A loop tyrosine, just beyond the end of a helix, stands out in an otherwise highly charged site on the target, an ArnR1-like winged helix-turn-helix domain-containing protein from Methanosarcinales. The binder is an antibody Fv. All structures and binding outcomes here come from computation, not experiment.

Target: MRDLIITSNRNYNGDILRKDRSRWEIVQDLLKVTKEEKKVKKTRIMQGAYLDWRNFQRYFVFLLEEGLIENCDSNCYEITKRGEELIRRLDQVDEILNRKV

Starting design: VH: EVKLVESGGGLVKPGGSLKLSCAASGFKSDVQHTSWVRQTADKRLEWVASINFRDRSLYSGSVKGRFTISRDIARNILYLQMSSLRSEDTAMYYCARRAPVIGGLVYWGQGTLVTVSA VL: DVVVTQTPLSLPVSLGDQASISCRSSQSLVDDDGDTYLEWYLQKPGQSPKLLIYKVSERFSGVPDRFSGSGSGTDFTLKISRVEAEDLGVYYCFQTLFHPPTFGGGTKLEIK

Computed backbone of the complex, before any changes:
């Protein structure tokens, strides 16, 4: 069962002053880490995006099921053409909405 | 020539503040994670804080709420703003970066000394 | 936090001896995919730490083959087959699977 998770990336040690990432910011971060690392291990994708395991796992399943990333050789992942297209479109949305990147 | 150079250390009283800088040169525009790591007089090493290429940051529990990591991308400088300093914060502060693929902390600066003493 | 314990704390050796340093983690350092997240660093006197070994056993570029890392799960070993004068300093293991990443307490290698 696929879940779209509401983003709540609060730091456990009480750093609630940090702004939480939106779900699309998390997708963007994960895709960019996967693109830049090329043939990257699952744990390194999680760590590169600074996500905890529970949040990461739900997004990771989403990325695979939507064909945004795919398995390469054993235990590695790489971005698909569909994933790269989503990065481009999310960057365009960021430009319009946030004007900060 | 990859190089990291820390600065801004010094002597400060408990409760005081300091801002450390780490100037980086020779790095390509890669996905790399930069950290502050400190070493106390007994030679123990402690990870302090990290920042990623998306400006997401993480802190050790010992400094959370007191230290802020940040960077100036255009100048290629990493900062550590330290506040509410305590005697246990006395250490040599290193900046260090992970290398892609390897994942280990391959690049280290020479360190800058912070002494917190009454 | 994951505690990483090094033994011995001090290791005096003669040149040419074999040295062995132990690192024990309070939790397994193996991820879901079977990769292990244990690194070794050497800090020579007056220098910053330097990466020696990553992923338990992979020597970093320029590290002599007299250095070898081994182990699995929670128990890890760094061996130096023939200690040379430039090997002296403090050795650290470092786990990077769990947040926060944590160093061992260090092992000082001293030449007699």
């Amino acid at each position: 069962m696929r879940d779209l998770i509401i983003t709540s990336n609060r730091n456990y040690n009480g750093d609630i002053l940090r702004k939480d990432r939106s779900r699309w910011e998390i997708v963007q971060d994960l895709l960019k880490v996967t693109k830049e690392e090329k043939k990257v291990k699952k744990t390194r994708i999680m760590q590169g995006a600074y996500l905890d395991w529970r949040n990461f796992q739900r997004y990771f399943v989403f990325l695979l099921e939507e064909g945004l990333i795919e398995n390469c050789d054993s235990n590695c992942y790489e971005i698909t053409k569909r994933g790269e297209e989503l990065i481009r479109r999310l960057d365009q949305v960021d430009e319009i909405l946030n004007r900060k990147v | 020539e990859v190089k990291l150079v820390e600065s801004g250390g010094g002597l400060v009283k408990p409760g005081g503040s300091l801002k450390l800088s780490c100037a980086a040169s020779g790095f390509k525009s890669d996905v790399q994670h930069t950290s502050w790591v400190r070493q106390t007089a007994d030679k123990r090493l402690e990870w302090v804080a990290s920042i990623n290429f998306r400006d997401r940051s993480l802190y050790s529990g010992s400094v959370k709420g007191r230290f802020t990591i940040s960077r100036d991308i255009a100048r290629n400088i990493l900062y550590l703003q330290m506040s509410s300093l305590r005697s246990e914060d006395t250490a040599m502060y290193y900046c260090a970066r992970r290398a892609p693929v390897i994942g280990g902390l391959v690049y280290w600066g020479q360190g800058t000394l912070v002494t917190v003493s009454a | 936090d994951v505690v990483v314990t090094q033994t011995p704390l001090s290791l005096p050796v003669s040149l040419g001896d074999q040295a062995s340093i132990s690192c024990r983690s309070s939790q397994s350092l193996v991820d879901d995919d079977g990769d292990t997240y244990l690194e070794w660093y050497l800090q020579k006197p007056g220098q910053s730490p330097k990466l020696l070994i990553y992923k338990v056993s992979e020597r970093f570029s320029g590290v002599p083959d007299r250095f070898s890392g081994s182990g699995s799960g929670t128990d890890f070993t760094l061996k130096i087959s023939r200690v040379e004068a430039e090997d002296l300093g403090v050795y650290y293991c470092f786990q990077t699977l769990f947040h926060p990443p944590t160093f061992g307490g260090g092992t000082k290698l001293e030449i007699k």

Numbering is sequential along each chain. Binder residues carry VH or VL, and residues without either belong to the target. Each mutant is compared with the parent sequence, the best design up to that point.

## Mutant 1

VH L58F/VL Y37N ranks far worse. In the parent, VH L58 in CDR-H2 lies against Y50, and VL Y37 in CDR-L1 rests on T43 and R44. The mutant has no reliable pose, so crowding at Y50 and loss of the VL ring are both possible causes.

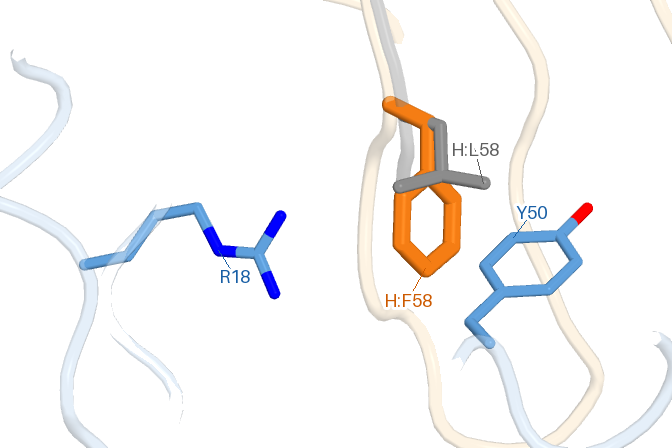
VH L58F laid onto the parent pose near R18 and Y50, with the old side chain gray, the new one orange and target residues blue. Only one of the repeated predictions is pictured each time, with dashes for its possible hydrogen bonds; the text counts only contacts that most of the models share.

## Mutant 2

VH R56Q/L58A is predicted to bind more tightly and becomes the parent sequence. VH R56 in CDR-H2 forms a salt bridge with D29 but sits close to the positive R21. Neutral glutamine gives up the bridge, keeps contact with R21 and Y50, and hydrogen-bonds to the K19 backbone. The pose shifts, with VH A58 meeting I16 and VH S50 bonding to Y50. Relief of charge repulsion may help, though neither replacement is tested alone.

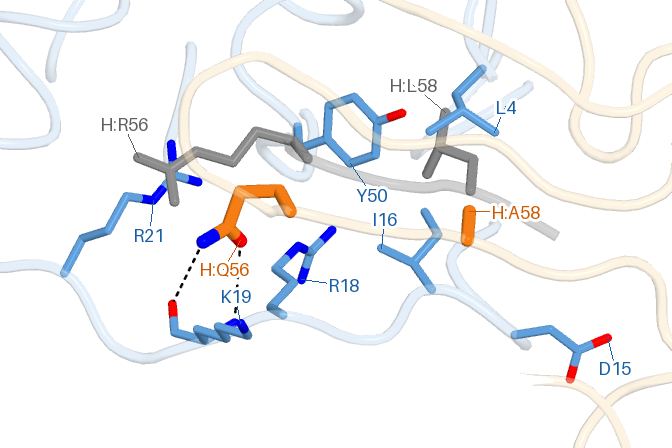
VH R56Q/L58A near I16, K19, R21 and Y50.

## Mutant 3

With VH S29L/F53L, the ranking is essentially unchanged, and the parent stays. Leucine cannot make the hydrogen bond from VH S29 in CDR-H1 to E36, but VH Q32 supplies one in the shifted pose, perhaps compensating. VH L53 in CDR-H2 covers D29, K32 and V33, as the phenylalanine does.

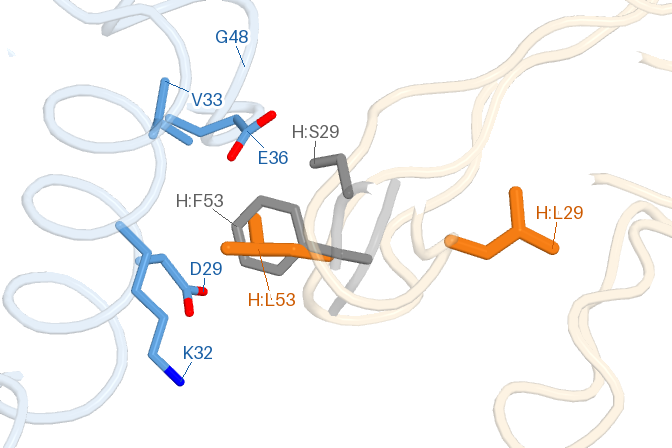
VH S29L/F53L near D29, K32, V33 and E36.

## Mutant 4

VH S50W/Q56D is predicted to diminish binding sharply. The parent's VH S50 hydrogen-bonds to Y50 and the M1 backbone, and VH Q56 bonds to the K19 backbone. Tryptophan may be too bulky here, and aspartate lacks glutamine's reach and hydrogen-bond donor. No dependable pose emerges to separate these explanations.

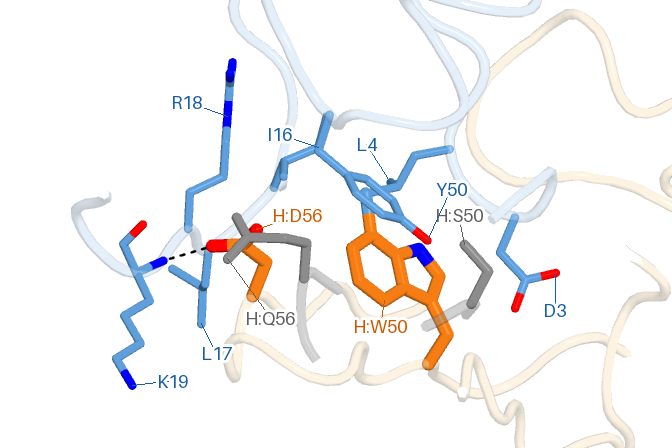
VH S50W/Q56D near L4, I16, K19 and Y50.

## Mutant 5

The modelled interaction gets weaker with VH S29K/F53L/Y59H. VH K29 loses the serine's bond to E36, and VH H59 in CDR-H2 loses the tyrosine's contact with L17. VH L53 now touches only K32. Since the same leucine is tolerated in mutant 3, the accompanying replacements and the altered pose probably contribute.

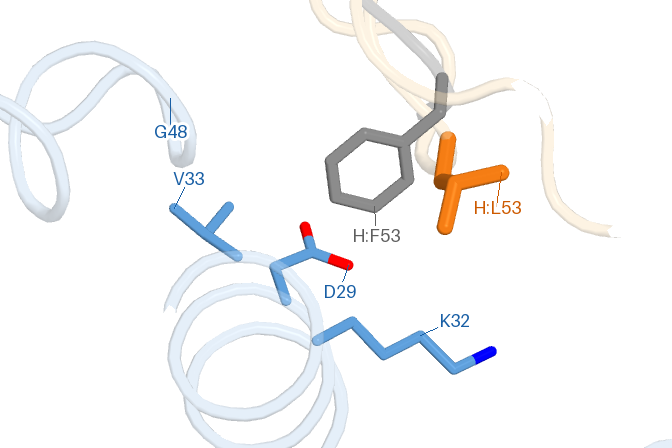
VH F53L near D29, K32, V33 and G48.

## Mutant 6

VH I51L/VL D31T/D35F ranks much worse and yields no credible pose. VH I51 only grazes Y50 in the parent, whereas in CDR-L1, VL D31 hydrogen-bonds to T43 and VL D35 pairs with K41. Removing both acids beside a basic patch is a plausible cause, although the VH replacement cannot be excluded.

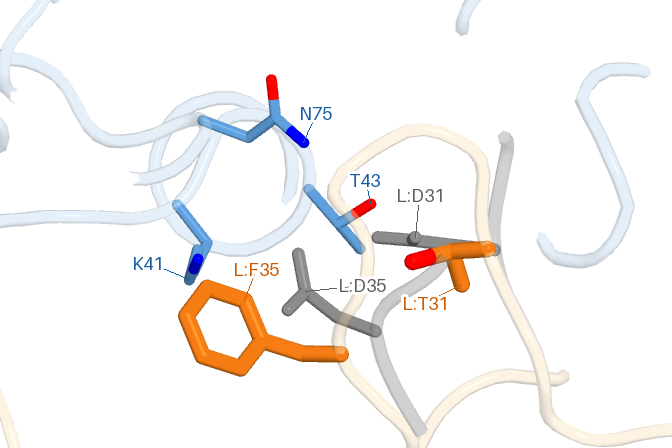
VL D31T/D35F laid onto the parent pose near K41, T43 and N75.

## Mutant 7

VL P100L leaves predicted binding about the same and is not kept. Neither side chain at this CDR-L3 position touches the target consistently. As the pose moves, VL D32 gains a salt bridge with K42 and VH V101 stops packing against E37, changes that may cancel.

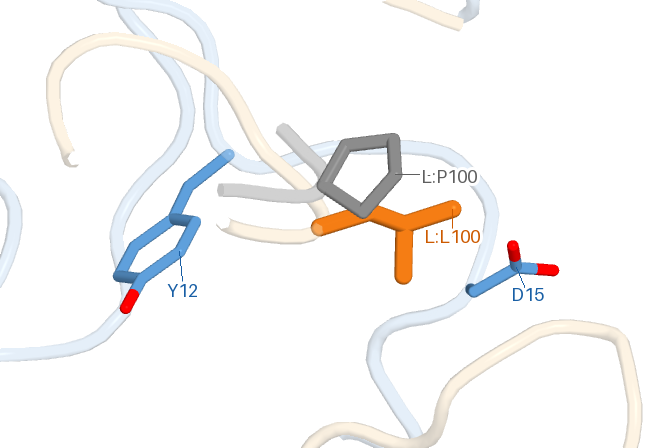
VL P100L near Y12 and D15.

## Mutant 8

VH S57D/VL P100L ranks level with the parent, which is retained. VH D57 in CDR-H2 forms a salt bridge with R18, but the serine's backbone bond to L17 disappears, as do the contacts of VH A58 with I16 and VH Y59 with L17. VL L100 merely brushes N13. The new charge pair seems only to offset the lost strand contacts.

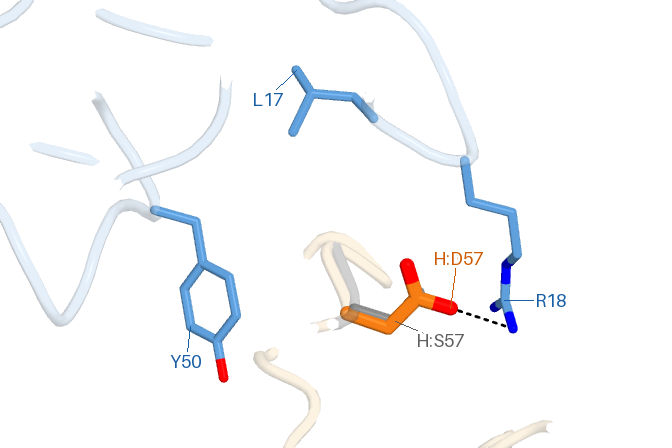
VH S57D near L17, R18 and Y50.

## Mutant 9

VH V31I/R54T/VL D31Q is predicted to bind far more weakly. VH R54 in CDR-H2 reaches R21 and E25, bonds to Q28 and forms a salt bridge with D29, while the short, neutral threonine contacts only D29. In CDR-H1, VH I31 loses the valine's packing against K32, V33 and E36. VL Q31 preserves the bond to T43, which suggests that the cost lies mainly in VH.

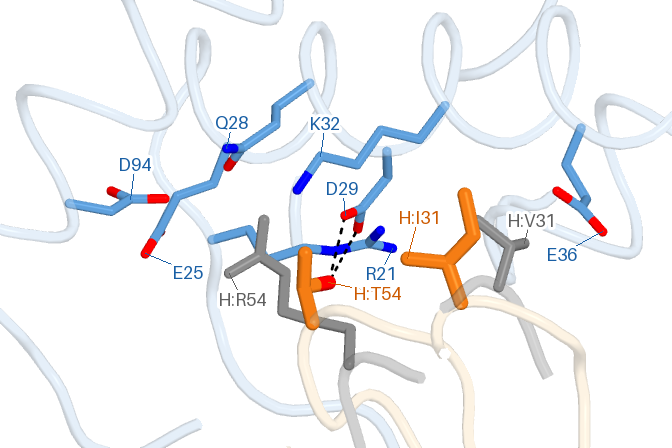
VH V31I/R54T near E25, Q28, D29, K32 and E36.

## Mutant 10

VL L97S makes no clear difference to the ranking, so the parent stands. This CDR-L3 leucine lightly touches I5, T43 and Q47, and the serine makes no lasting contact. In the shifted pose, VL D33 takes over hydrogen bonding to T43 from VL D31.

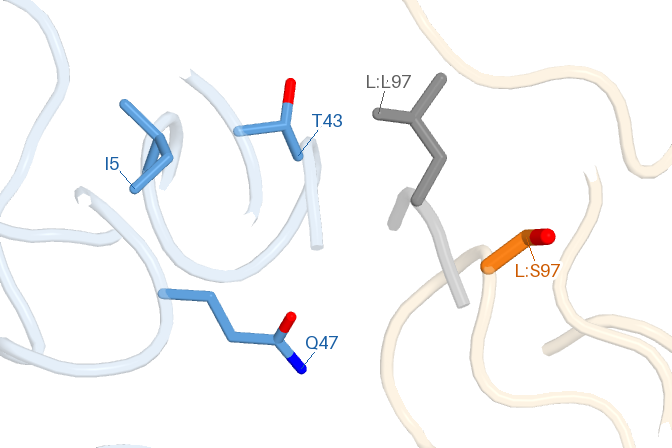
VL L97S near I5, T43 and Q47.

## Mutant 11

VH Y59T/VL H99M/P100L is predicted to boost binding and becomes the parent sequence. In CDR-L3, VL H99 only skims the target, whereas the flexible, nonpolar methionine settles against I16, Q47 and Y50. VL L100 meets G14, and VH T59 trades the tyrosine's packing on L17 for a backbone bond to D15. VL P100L is neutral alone, so the gain probably needs at least one of the other replacements.

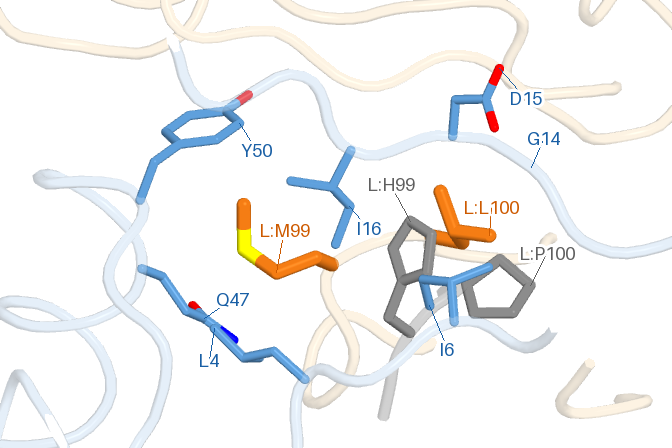
VL H99M/P100L near G14, I16, Q47 and Y50.

## Mutant 12

On this new parent, VL L97S makes the modelled interaction stronger and is carried forward. Leucine and serine both bond to Q47 through their backbone, so direct contacts do not explain the gain. Elsewhere, VH H33 bonds to Y50 and VH Q56 to R21, while VL D31 loses its bond to T43. The contrast with mutant 10 suggests an indirect effect that depends on the surrounding sequence.

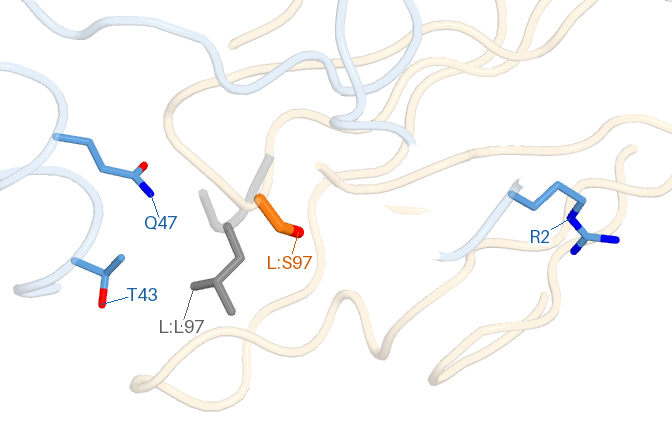
VL L97S near R2, T43 and Q47.

## Mutant 13

VL M99Y ranks worse. Tyrosine keeps the methionine's contacts with I16, Q47 and Y50 and adds hydrogen bonds to the backbone of M46 and L51. These contacts do not account for the decline, though a rigid ring may fit less comfortably than a flexible chain.

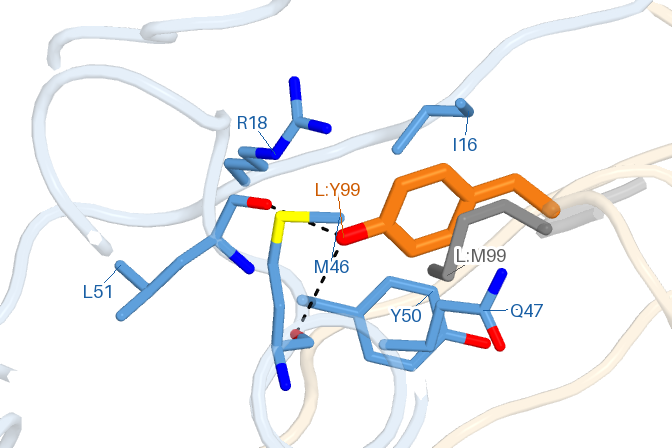
VL M99Y near I16, M46, Q47, Y50 and L51.

## Mutant 14

VH S57W is predicted to bind more weakly. Tryptophan retains the backbone bond to L17 and adds packing against D15 and L17, but VH Q56 loses its bond to R21. The bulky ring may disturb its neighbour, so that the added contact brings no net benefit.

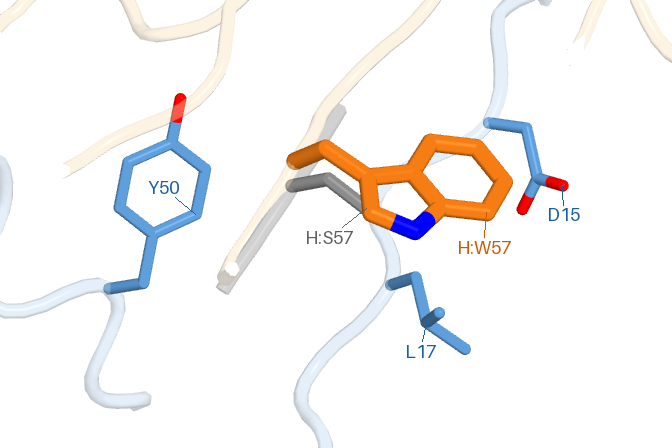
VH S57W near D15, L17 and Y50.

## Mutant 15

VH F53L/VL D35G is predicted to diminish binding. This time VH L53 loses hold of D29, K32 and V33 altogether, and glycine removes the VL D35 salt bridge with K41. VH V101 in CDR-H3 also lets go of E37. Either replacement could be responsible.

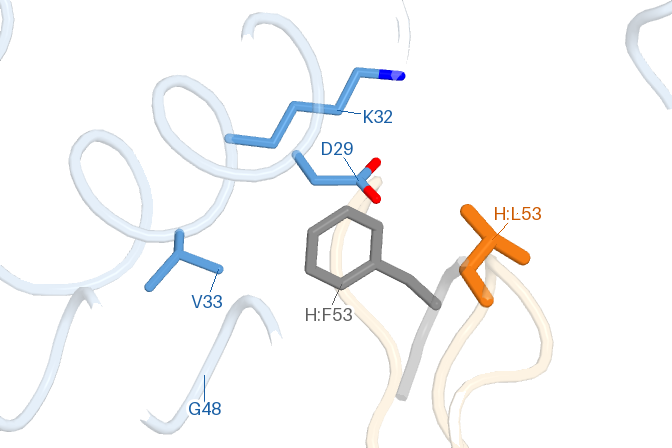
VH F53L near D29, K32, V33 and G48.

## What the target wants

Mutant 12 is the best design overall. It carries VH R56Q/L58A/Y59T and VL L97S/H99M/P100L, has a confidently predicted interface, and ranks far better than the start.

Final design: VH: EVKLVESGGGLVKPGGSLKLSCAASGFKSDVQHTSWVRQTADKRLEWVASINFRDQSATSGSVKGRFTISRDIARNILYLQMSSLRSEDTAMYYCARRAPVIGGLVYWGQGTLVTVSA VL: DVVVTQTPLSLPVSLGDQASISCRSSQSLVDDDGDTYLEWYLQKPGQSPKLLIYKVSERFSGVPDRFSGSGSGTDFTLKISRVEAEDLGVYYCFQTSFMLPTFGGGTKLEIK

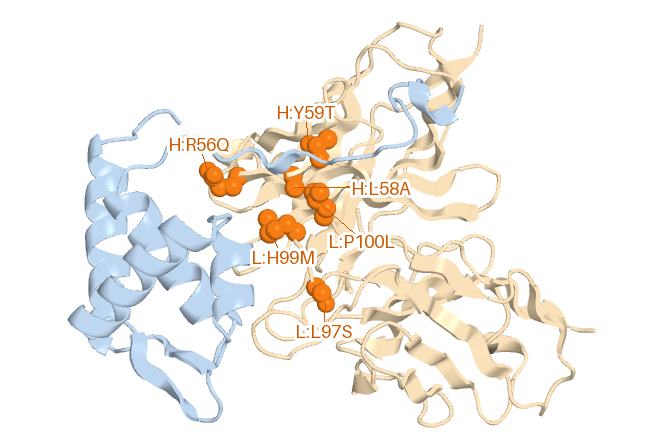
The final complex, with the target pale blue, the binder pale orange and side chains that differ from the start as orange spheres.

The predictions favor surrounding Y50 with VH H33, N52 and Q56, together with a flexible, nonpolar VL M99 that also reaches I16 and Q47. Along the D15 to L17 strand, they favor backbone pairing from VH S57 and T59, with a small VH A58 between them. VL S97 helps in this setting, apparently indirectly.

Charge is best matched locally, with the long, positive VH R54 facing E25 and D29, neutral VH Q56 beside R21, and acidic VL D35 at K41. VH V31 and F53 cover the helix around K32, where leucine is an inconsistent substitute for the phenylalanine, and VL Y37 rests on R44.

The clearest things to avoid are tryptophan at VH 57 and tyrosine at VL 99, each of which lowers predicted binding despite adding contacts. Combinations that enlarge VH 50 or VH 58, shorten VH R54, or remove VL D35 or Y37 are also disfavored, although none of those replacements is tested alone.